Target, a DUF488 domain-containing protein from Bacillales: MELYTTGYEGELIDQWVEKLRDAGVTVLVDIRERAISRKKGFSKTALRNQLEANDISYLHYRDLGSPSEIRKKLMRDKDYISFFEQYNQHLNDQEEKLRELATILEHEKACLMCFEKNHRQCHRSAVVERLEKIYPGEVRVEHL

Starting minibinder, 67 residues: QEEFEEQFEEALEKKLEEYEVETESEVEFLYEEVVFEVFQENDYEDFDEDYEEFYESFAAVLRRKLQ

The site was rich in positive charge. It took in a target loop carrying Arg34, Ile36, Ser37, Arg38 and Lys40, a helix bearing Ser68, Arg71, Lys72 and Met75, and nearby Tyr8 and Phe115. The acidic binder met it mainly through its second and third helices. All structures and binding effects described here were computed, and however plausible, they remain predictions.

## Mutant 1

E26T/F29M/Y31E was predicted to bind far more weakly than the starting sequence, which remained the working design. No reliable complex emerged. In the binder's second helix, Glu26 had paired with target Lys78, Phe29 had lain against target Arg71, Lys72 and Met75, and Tyr31 had covered target Ile36 to Arg38. Losing both rings and a salt bridge together probably removed too much support.

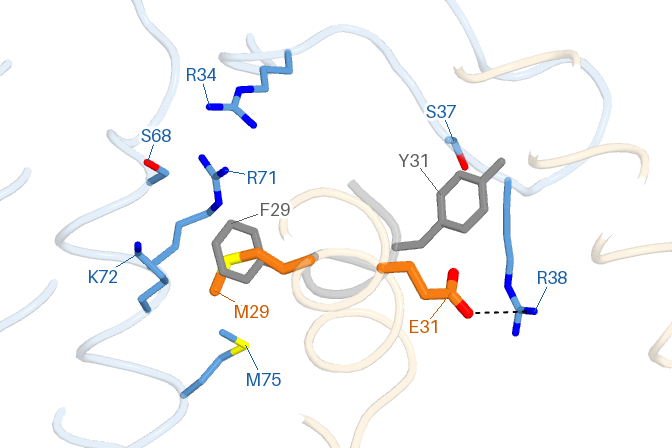
F29M and Y31E near target Ser37, Arg38, Arg71 and Met75, with old side chains gray, new ones orange and target residues blue. Only one of the repeated predictions is pictured each time, with dashes for its possible hydrogen bonds; the text counts only contacts that most of the models share.

## Mutant 2

F29Y/F47Y left predicted binding about the same and was not kept. Tyr29 preserved the ring's contact with target Arg71, Lys72 and Met75 and hydrogen-bonded to target Ser68. Tyr47, in the third helix, touched target Ile36 as phenylalanine had. The added hydroxyls seemed to be tolerated without net benefit.

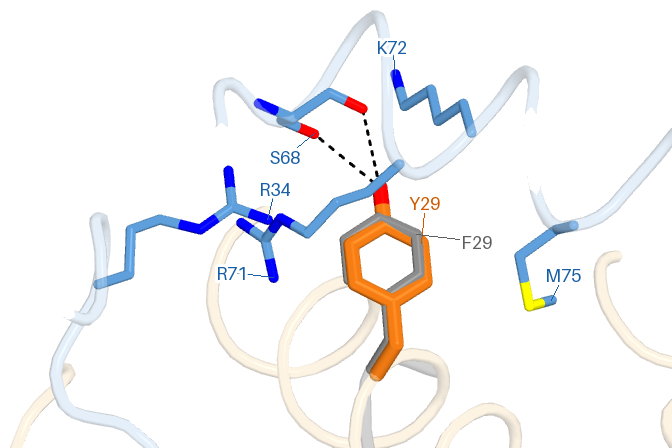
F29Y with target Ser68, Arg71, Lys72 and Met75.

## Mutant 3

E24N/E26I/F29W was computed to be strongly unfavorable, with no dependable placement on the target. Binder Glu24 had rested against target Glu9 and Phe115, and binder Glu26 had paired with target Lys78. Removing these acids may have reduced attraction to the basic site, though their effect could not be separated from that of the larger ring at 29.

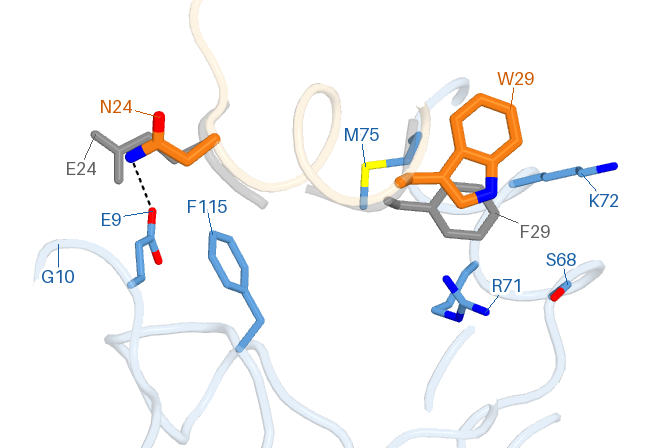
F29W and E24N with target Glu9, Arg71, Lys72, Met75 and Phe115.

## Mutant 4

With E28D/Y31L, the binder was predicted to bind more weakly. Its Glu28 had hydrogen-bonded to target Tyr8, Ser37 and the Arg38 backbone. The shorter aspartate formed a salt bridge with Arg38 but lost those bonds. Leu31 touched only Arg38, where tyrosine had also covered target Ile36 and Ser37. Both swaps reduced reach, and either could have been responsible.

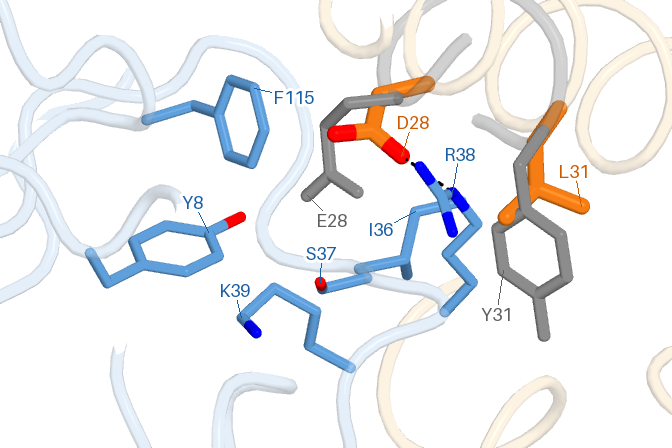
E28D and Y31L with target Tyr8, Ile36, Ser37, Arg38 and Phe115.

## Mutant 5

E24D/V27A/D48E was predicted to bind more tightly and became the working design. Asp24 gained a salt bridge and a backbone hydrogen bond with target Arg38, despite lying near target Glu9, while Ala27 mostly gave up valine's contact with that arginine.

In the third helix, Asp48 had made backbone hydrogen bonds with target Lys44 and Thr45. The longer Glu48 instead paired with target Arg62 and hydrogen-bonded to the target's Ala35 backbone. Binder Glu49 also picked up target Lys44 and Arg48, and binder Glu28 paired with Arg38. Better charge pairing likely explained the gain, although no swap was tested alone.

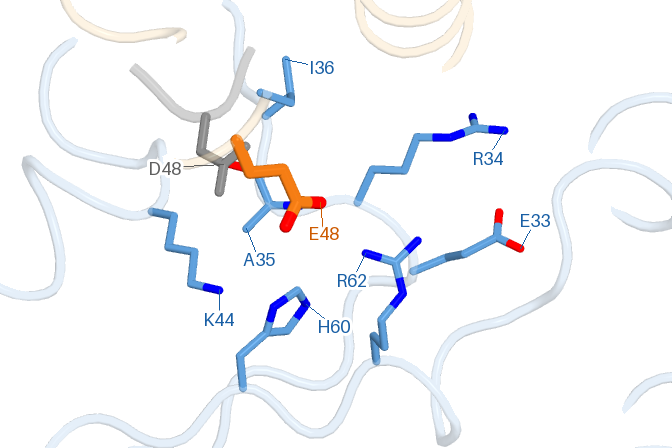
D48E with target Arg34, Ala35, Ile36, Lys44 and Arg62.

## Mutant 6

E32A/F36V was computed to be favorable, and both second-helix swaps were carried forward. Binder Glu32 had formed a salt bridge with target Arg34 but also sat close to the target's acidic Glu33. Ala32 gave up both and nestled against target Ile36, while Val36 kept phenylalanine's contact with Arg34. Less bulk and repulsion here may have outweighed the lost bridge, even though the binder's own Glu33 now approached the target's Glu33.

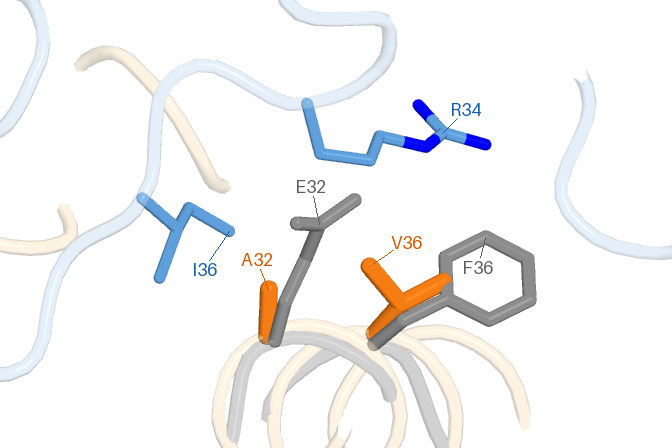
E32A and F36V with target Arg34 and Ile36.

## Mutant 7

Predicted binding was weaker for F47N/E52Q/L62I. In the third helix, Phe47 had touched target Ile36, Glu52 target Ala46, and Leu62 target Arg38. None of the replacements held a lasting contact. The binder settled differently, and its Glu48 and Glu49 lost their salt bridges to target Arg62 and Lys44, suggesting that the helix had loosened.

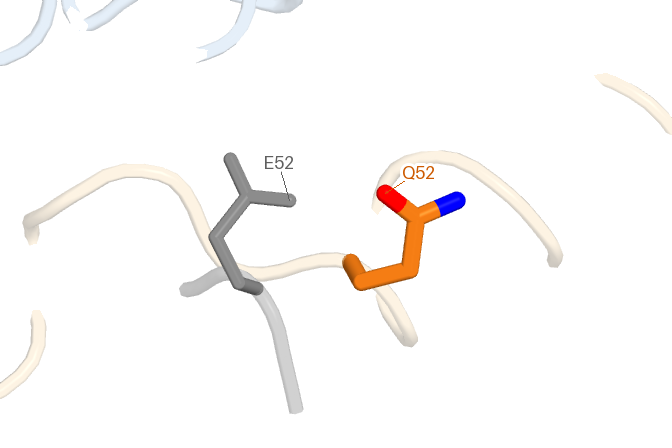
E52Q, with the old binder overlaid on the new pose and no target residue near enough to draw.

## Mutant 8

E33L/E52W was computed to be highly unfavorable and gave no trustworthy complex. Binder Glu33 had hydrogen-bonded to target Ser68 and paired with target Lys72, neither of which a leucine side chain can do. Tryptophan at 52 also put a bulky ring where glutamate had met target Ala46. Lost polar contacts or crowding could have accounted for the result.

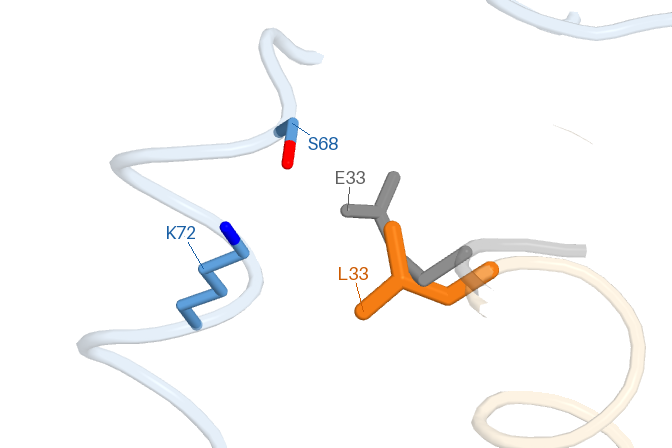
E33L overlaid on the earlier design's pose, with target Ser68 and Lys72.

## Mutant 9

E18Q/E48F was predicted to bind much more weakly. Glu18, in the binder's first helix, had paired with target Arg76, and binder Glu48 with target Arg62. Neither neutral replacement stayed in contact, and the binder moved, taking its Phe47 off target Ile36. A phenyl ring was presumably a poor substitute for a carboxylate beside an arginine, though the loss at 18 may also have counted.

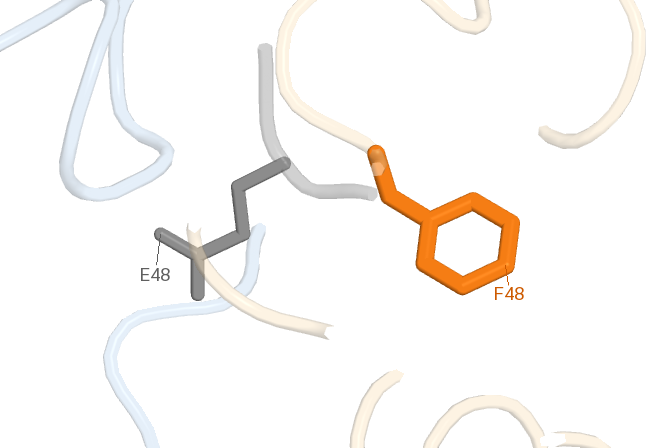
E48F, with the old binder overlaid on the new pose and no target residue within drawing range.

## Mutant 10

For L30H/Y51F/L62Q, the computed effect was strongly unfavorable, and the binding mode was uncertain. Binder Leu30 had touched target Met75, binder Tyr51 had met target Ile36 and Ser43, and binder Leu62 had lain along target Arg38. Making both leucines polar may have disturbed this packing or the binder's own fold. The part played by the missing hydroxyl at 51 was unclear.

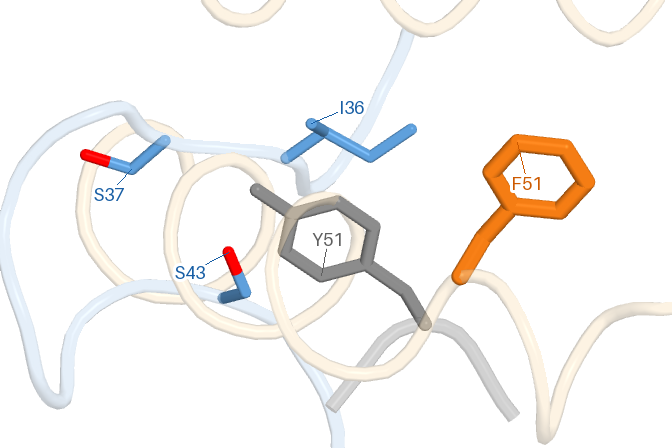
Y51F overlaid on the earlier design's pose, with target Ile36, Ser37 and Ser43.

## Mutant 11

E28K/E48D was predicted to bind far more weakly, and no convincing complex was found. Lysine at 28 put a positive charge where glutamate had engaged target Tyr8, Ser37 and Arg38. Aspartate at 48 may have been too short to reach target Arg62. Since the starting binder had docked with Asp48, the charge reversal was the likelier cause.

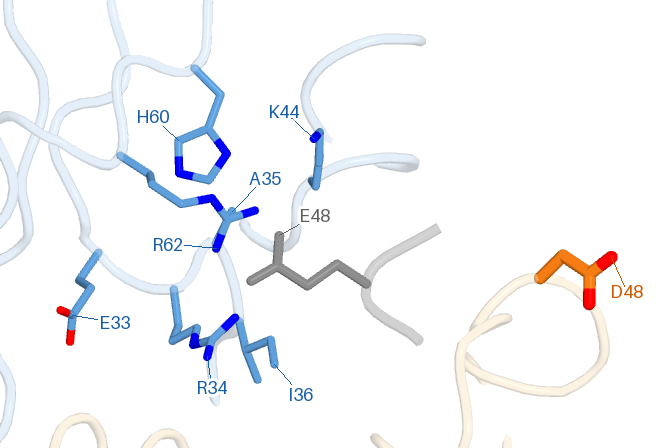
E48D overlaid on the earlier design's pose, with target Arg34, Ala35, Ile36 and Arg62.

## Mutant 12

V21L/Y31N/E48Q was also computed to be very unfavorable, leaving no well-defined docking. Val21, in a binder loop, had only grazed target Met75, so the other swaps seemed more important. Asparagine at 31 lacked the broad ring that had covered target Ile36 to Arg38, and glutamine at 48 kept glutamate's length without the charge to pair with target Arg62.

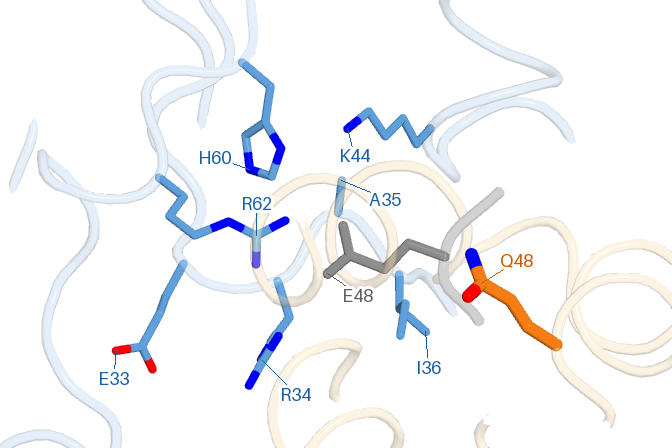
E48Q overlaid on the earlier design's pose, with target Arg34, Ala35, Ile36 and Arg62.

## Mutant 13

Much weaker binding was predicted for A27R/E28K/E33R, which could not be placed reliably. All the swaps added positive charge to the second helix. Binder positions 27 and 28 faced target Arg38, and binder Glu33 had paired with target Lys72. Repulsion in place of salt bridges was the natural explanation.

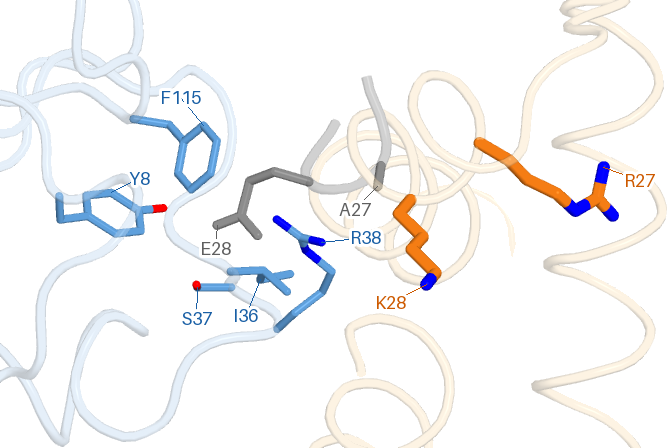
E28K and A27R overlaid on the earlier design's pose, with target Tyr8, Ser37, Arg38 and Phe115.

## Mutant 14

F47S/E52F was computed to be unfavorable. Ser47 lost the ring's contact with target Ile36, and Phe52 lost glutamate's contact with target Ala46 without finding another. Binder Glu48 and Glu49 also let go of target Ala35 and Lys44, respectively. As in mutant 7, changing 47 and 52 together appeared to unsettle the neighboring acids.

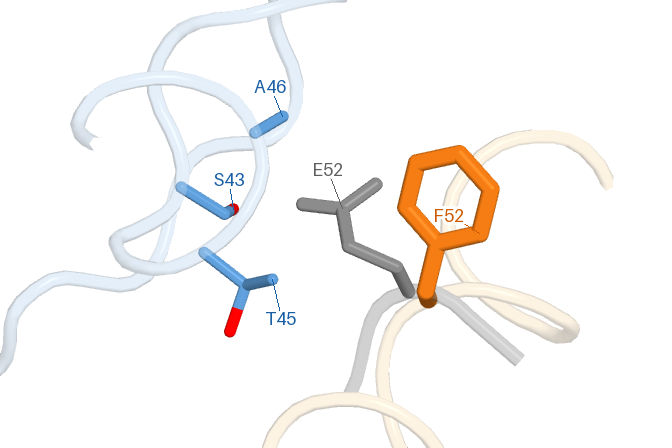
E52F with target Ser43, Thr45 and Ala46.

## Mutant 15

Y19W/F29Q was predicted to bind more weakly than the working design. In the loop before the second helix, Trp19 kept target Lys72 and Met75 but lost Arg76. Gln29 touched only target Arg71, where phenylalanine had also spanned Ser68, Lys72 and Met75. Thinner coverage of this target helix probably cost the design, with both swaps possibly contributing.

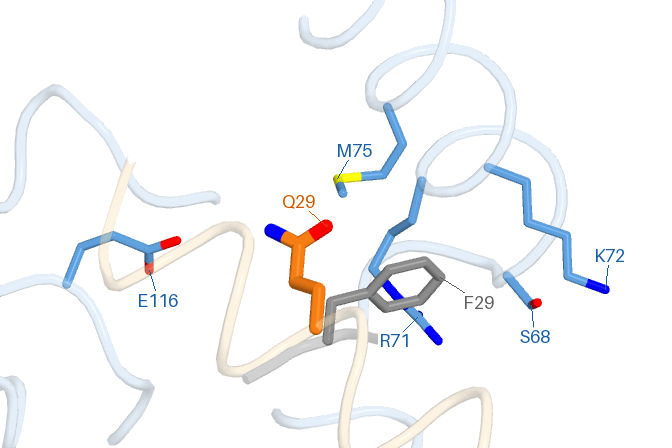
F29Q with target Ser68, Arg71, Lys72 and Met75.

## Mutant 16

Tighter binding was predicted for A27L/R63K, which became the working design. Leu27 lay against target Arg38, which alanine had hardly reached, and binder Tyr51 gained a hydrogen bond to the target's Ser37 backbone. Binder position 63 made no sustained contact before or after. Leucine resting along the arginine's nonpolar stem was therefore the likelier source of the gain, although it was not tested separately.

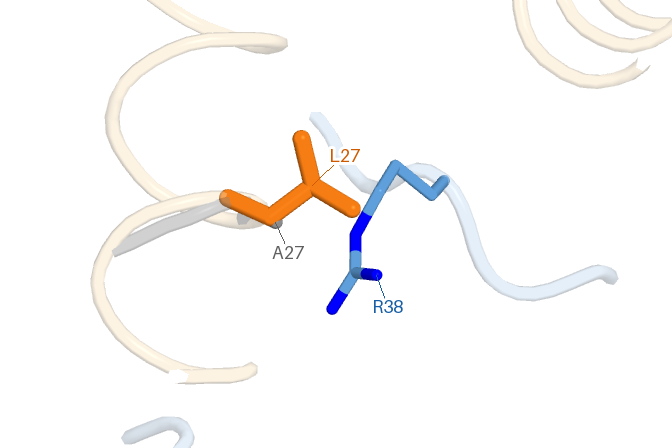
A27L with target Arg38.

## Mutant 17

Y31F/Y44R/E52Q was computed to be unfavorable. Phe31 kept tyrosine's contacts with target Ile36, Ser37 and Arg38, binder loop position 44 stayed off the target, and Gln52 touched target Thr45 instead of Ala46. These changes explained little. Indirect effects may have mattered, since binder Phe47 left Ile36, binder Glu48 took over target Lys44 from Glu49, and the binder became less negative.

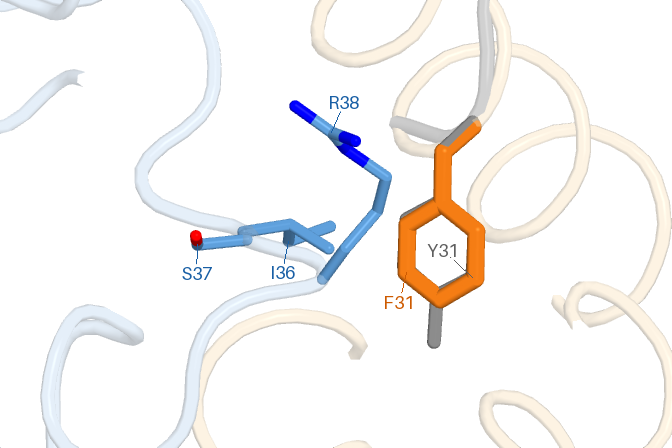
Y31F with target Ile36, Ser37 and Arg38.

## Mutant 18

F29W/E49Q was computed to be roughly neutral and was not adopted. Trp29 still covered target Arg71, Lys72 and Met75, though not Ser68. Gln49 kept a backbone hydrogen bond to target Thr45 but lost the salt bridges to target Lys44 and Arg48. Either both swaps were tolerated or their effects canceled. Tryptophan's fit here suggested that the swaps at 24 and 26 had mattered more in mutant 3.

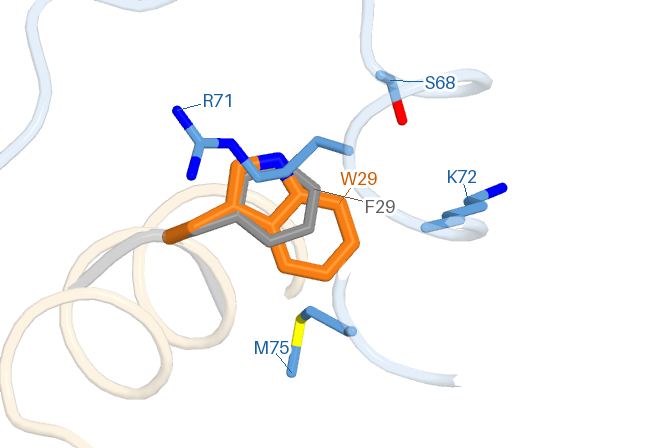
F29W with target Ser68, Arg71, Lys72 and Met75.

## The resulting design

Mutant 16 was the best overall. It carried E24D/V27L/E32A/F36V/D48E/R63K, had a confidently modelled interface, and was predicted to bind far more tightly than the starting binder.

Final sequence: QEEFEEQFEEALEKKLEEYEVETDSELEFLYAEVVVEVFQENDYEDFEEDYEEFYESFAAVLKRKLQ

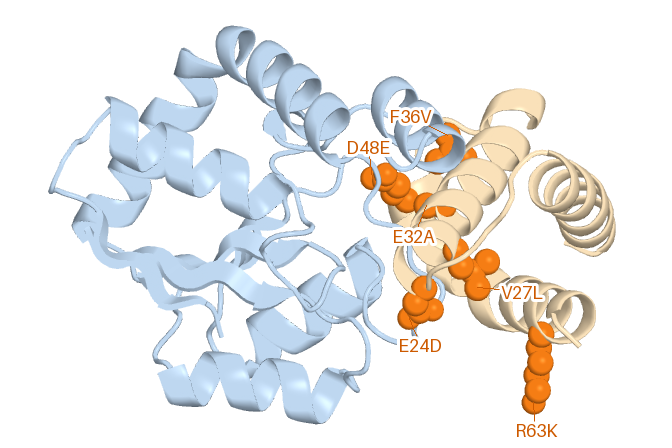
The whole final complex, with the target pale blue, the binder pale orange and side chains that differ from the start as orange spheres.

## What the target wanted

The predictions favored an acidic binder with well-placed rings and nonpolar side chains, although every swap was judged alongside others. Around target Arg38, they favored binder Asp24 and Leu27, with Glu28 long enough to reach target Tyr8 and Ser37 as well. Binder Glu48 suited target Arg62, binder Glu33 suited target Ser68 and Lys72, and binder Glu26 paired with target Lys78. The charge on binder Glu49 appeared less essential.

Binder position 29 did best with an aromatic ring against target Arg71, Lys72 and Met75, and phenylalanine, tyrosine and tryptophan could each fit. Binder Tyr31, Phe47 and Tyr51 gathered around target Ile36, while small nonpolar residues were favored at binder positions 32 and 36, beside target Ile36 and Arg34.

The predictions argued against positive charges facing target Arg38 or Lys72, against shortening or neutralizing binder Glu48, and against shortening Glu28 or neutralizing Glu26 or Glu33. They also disfavored trading the binder's rings at 29, 31 and 47 for nonaromatic side chains.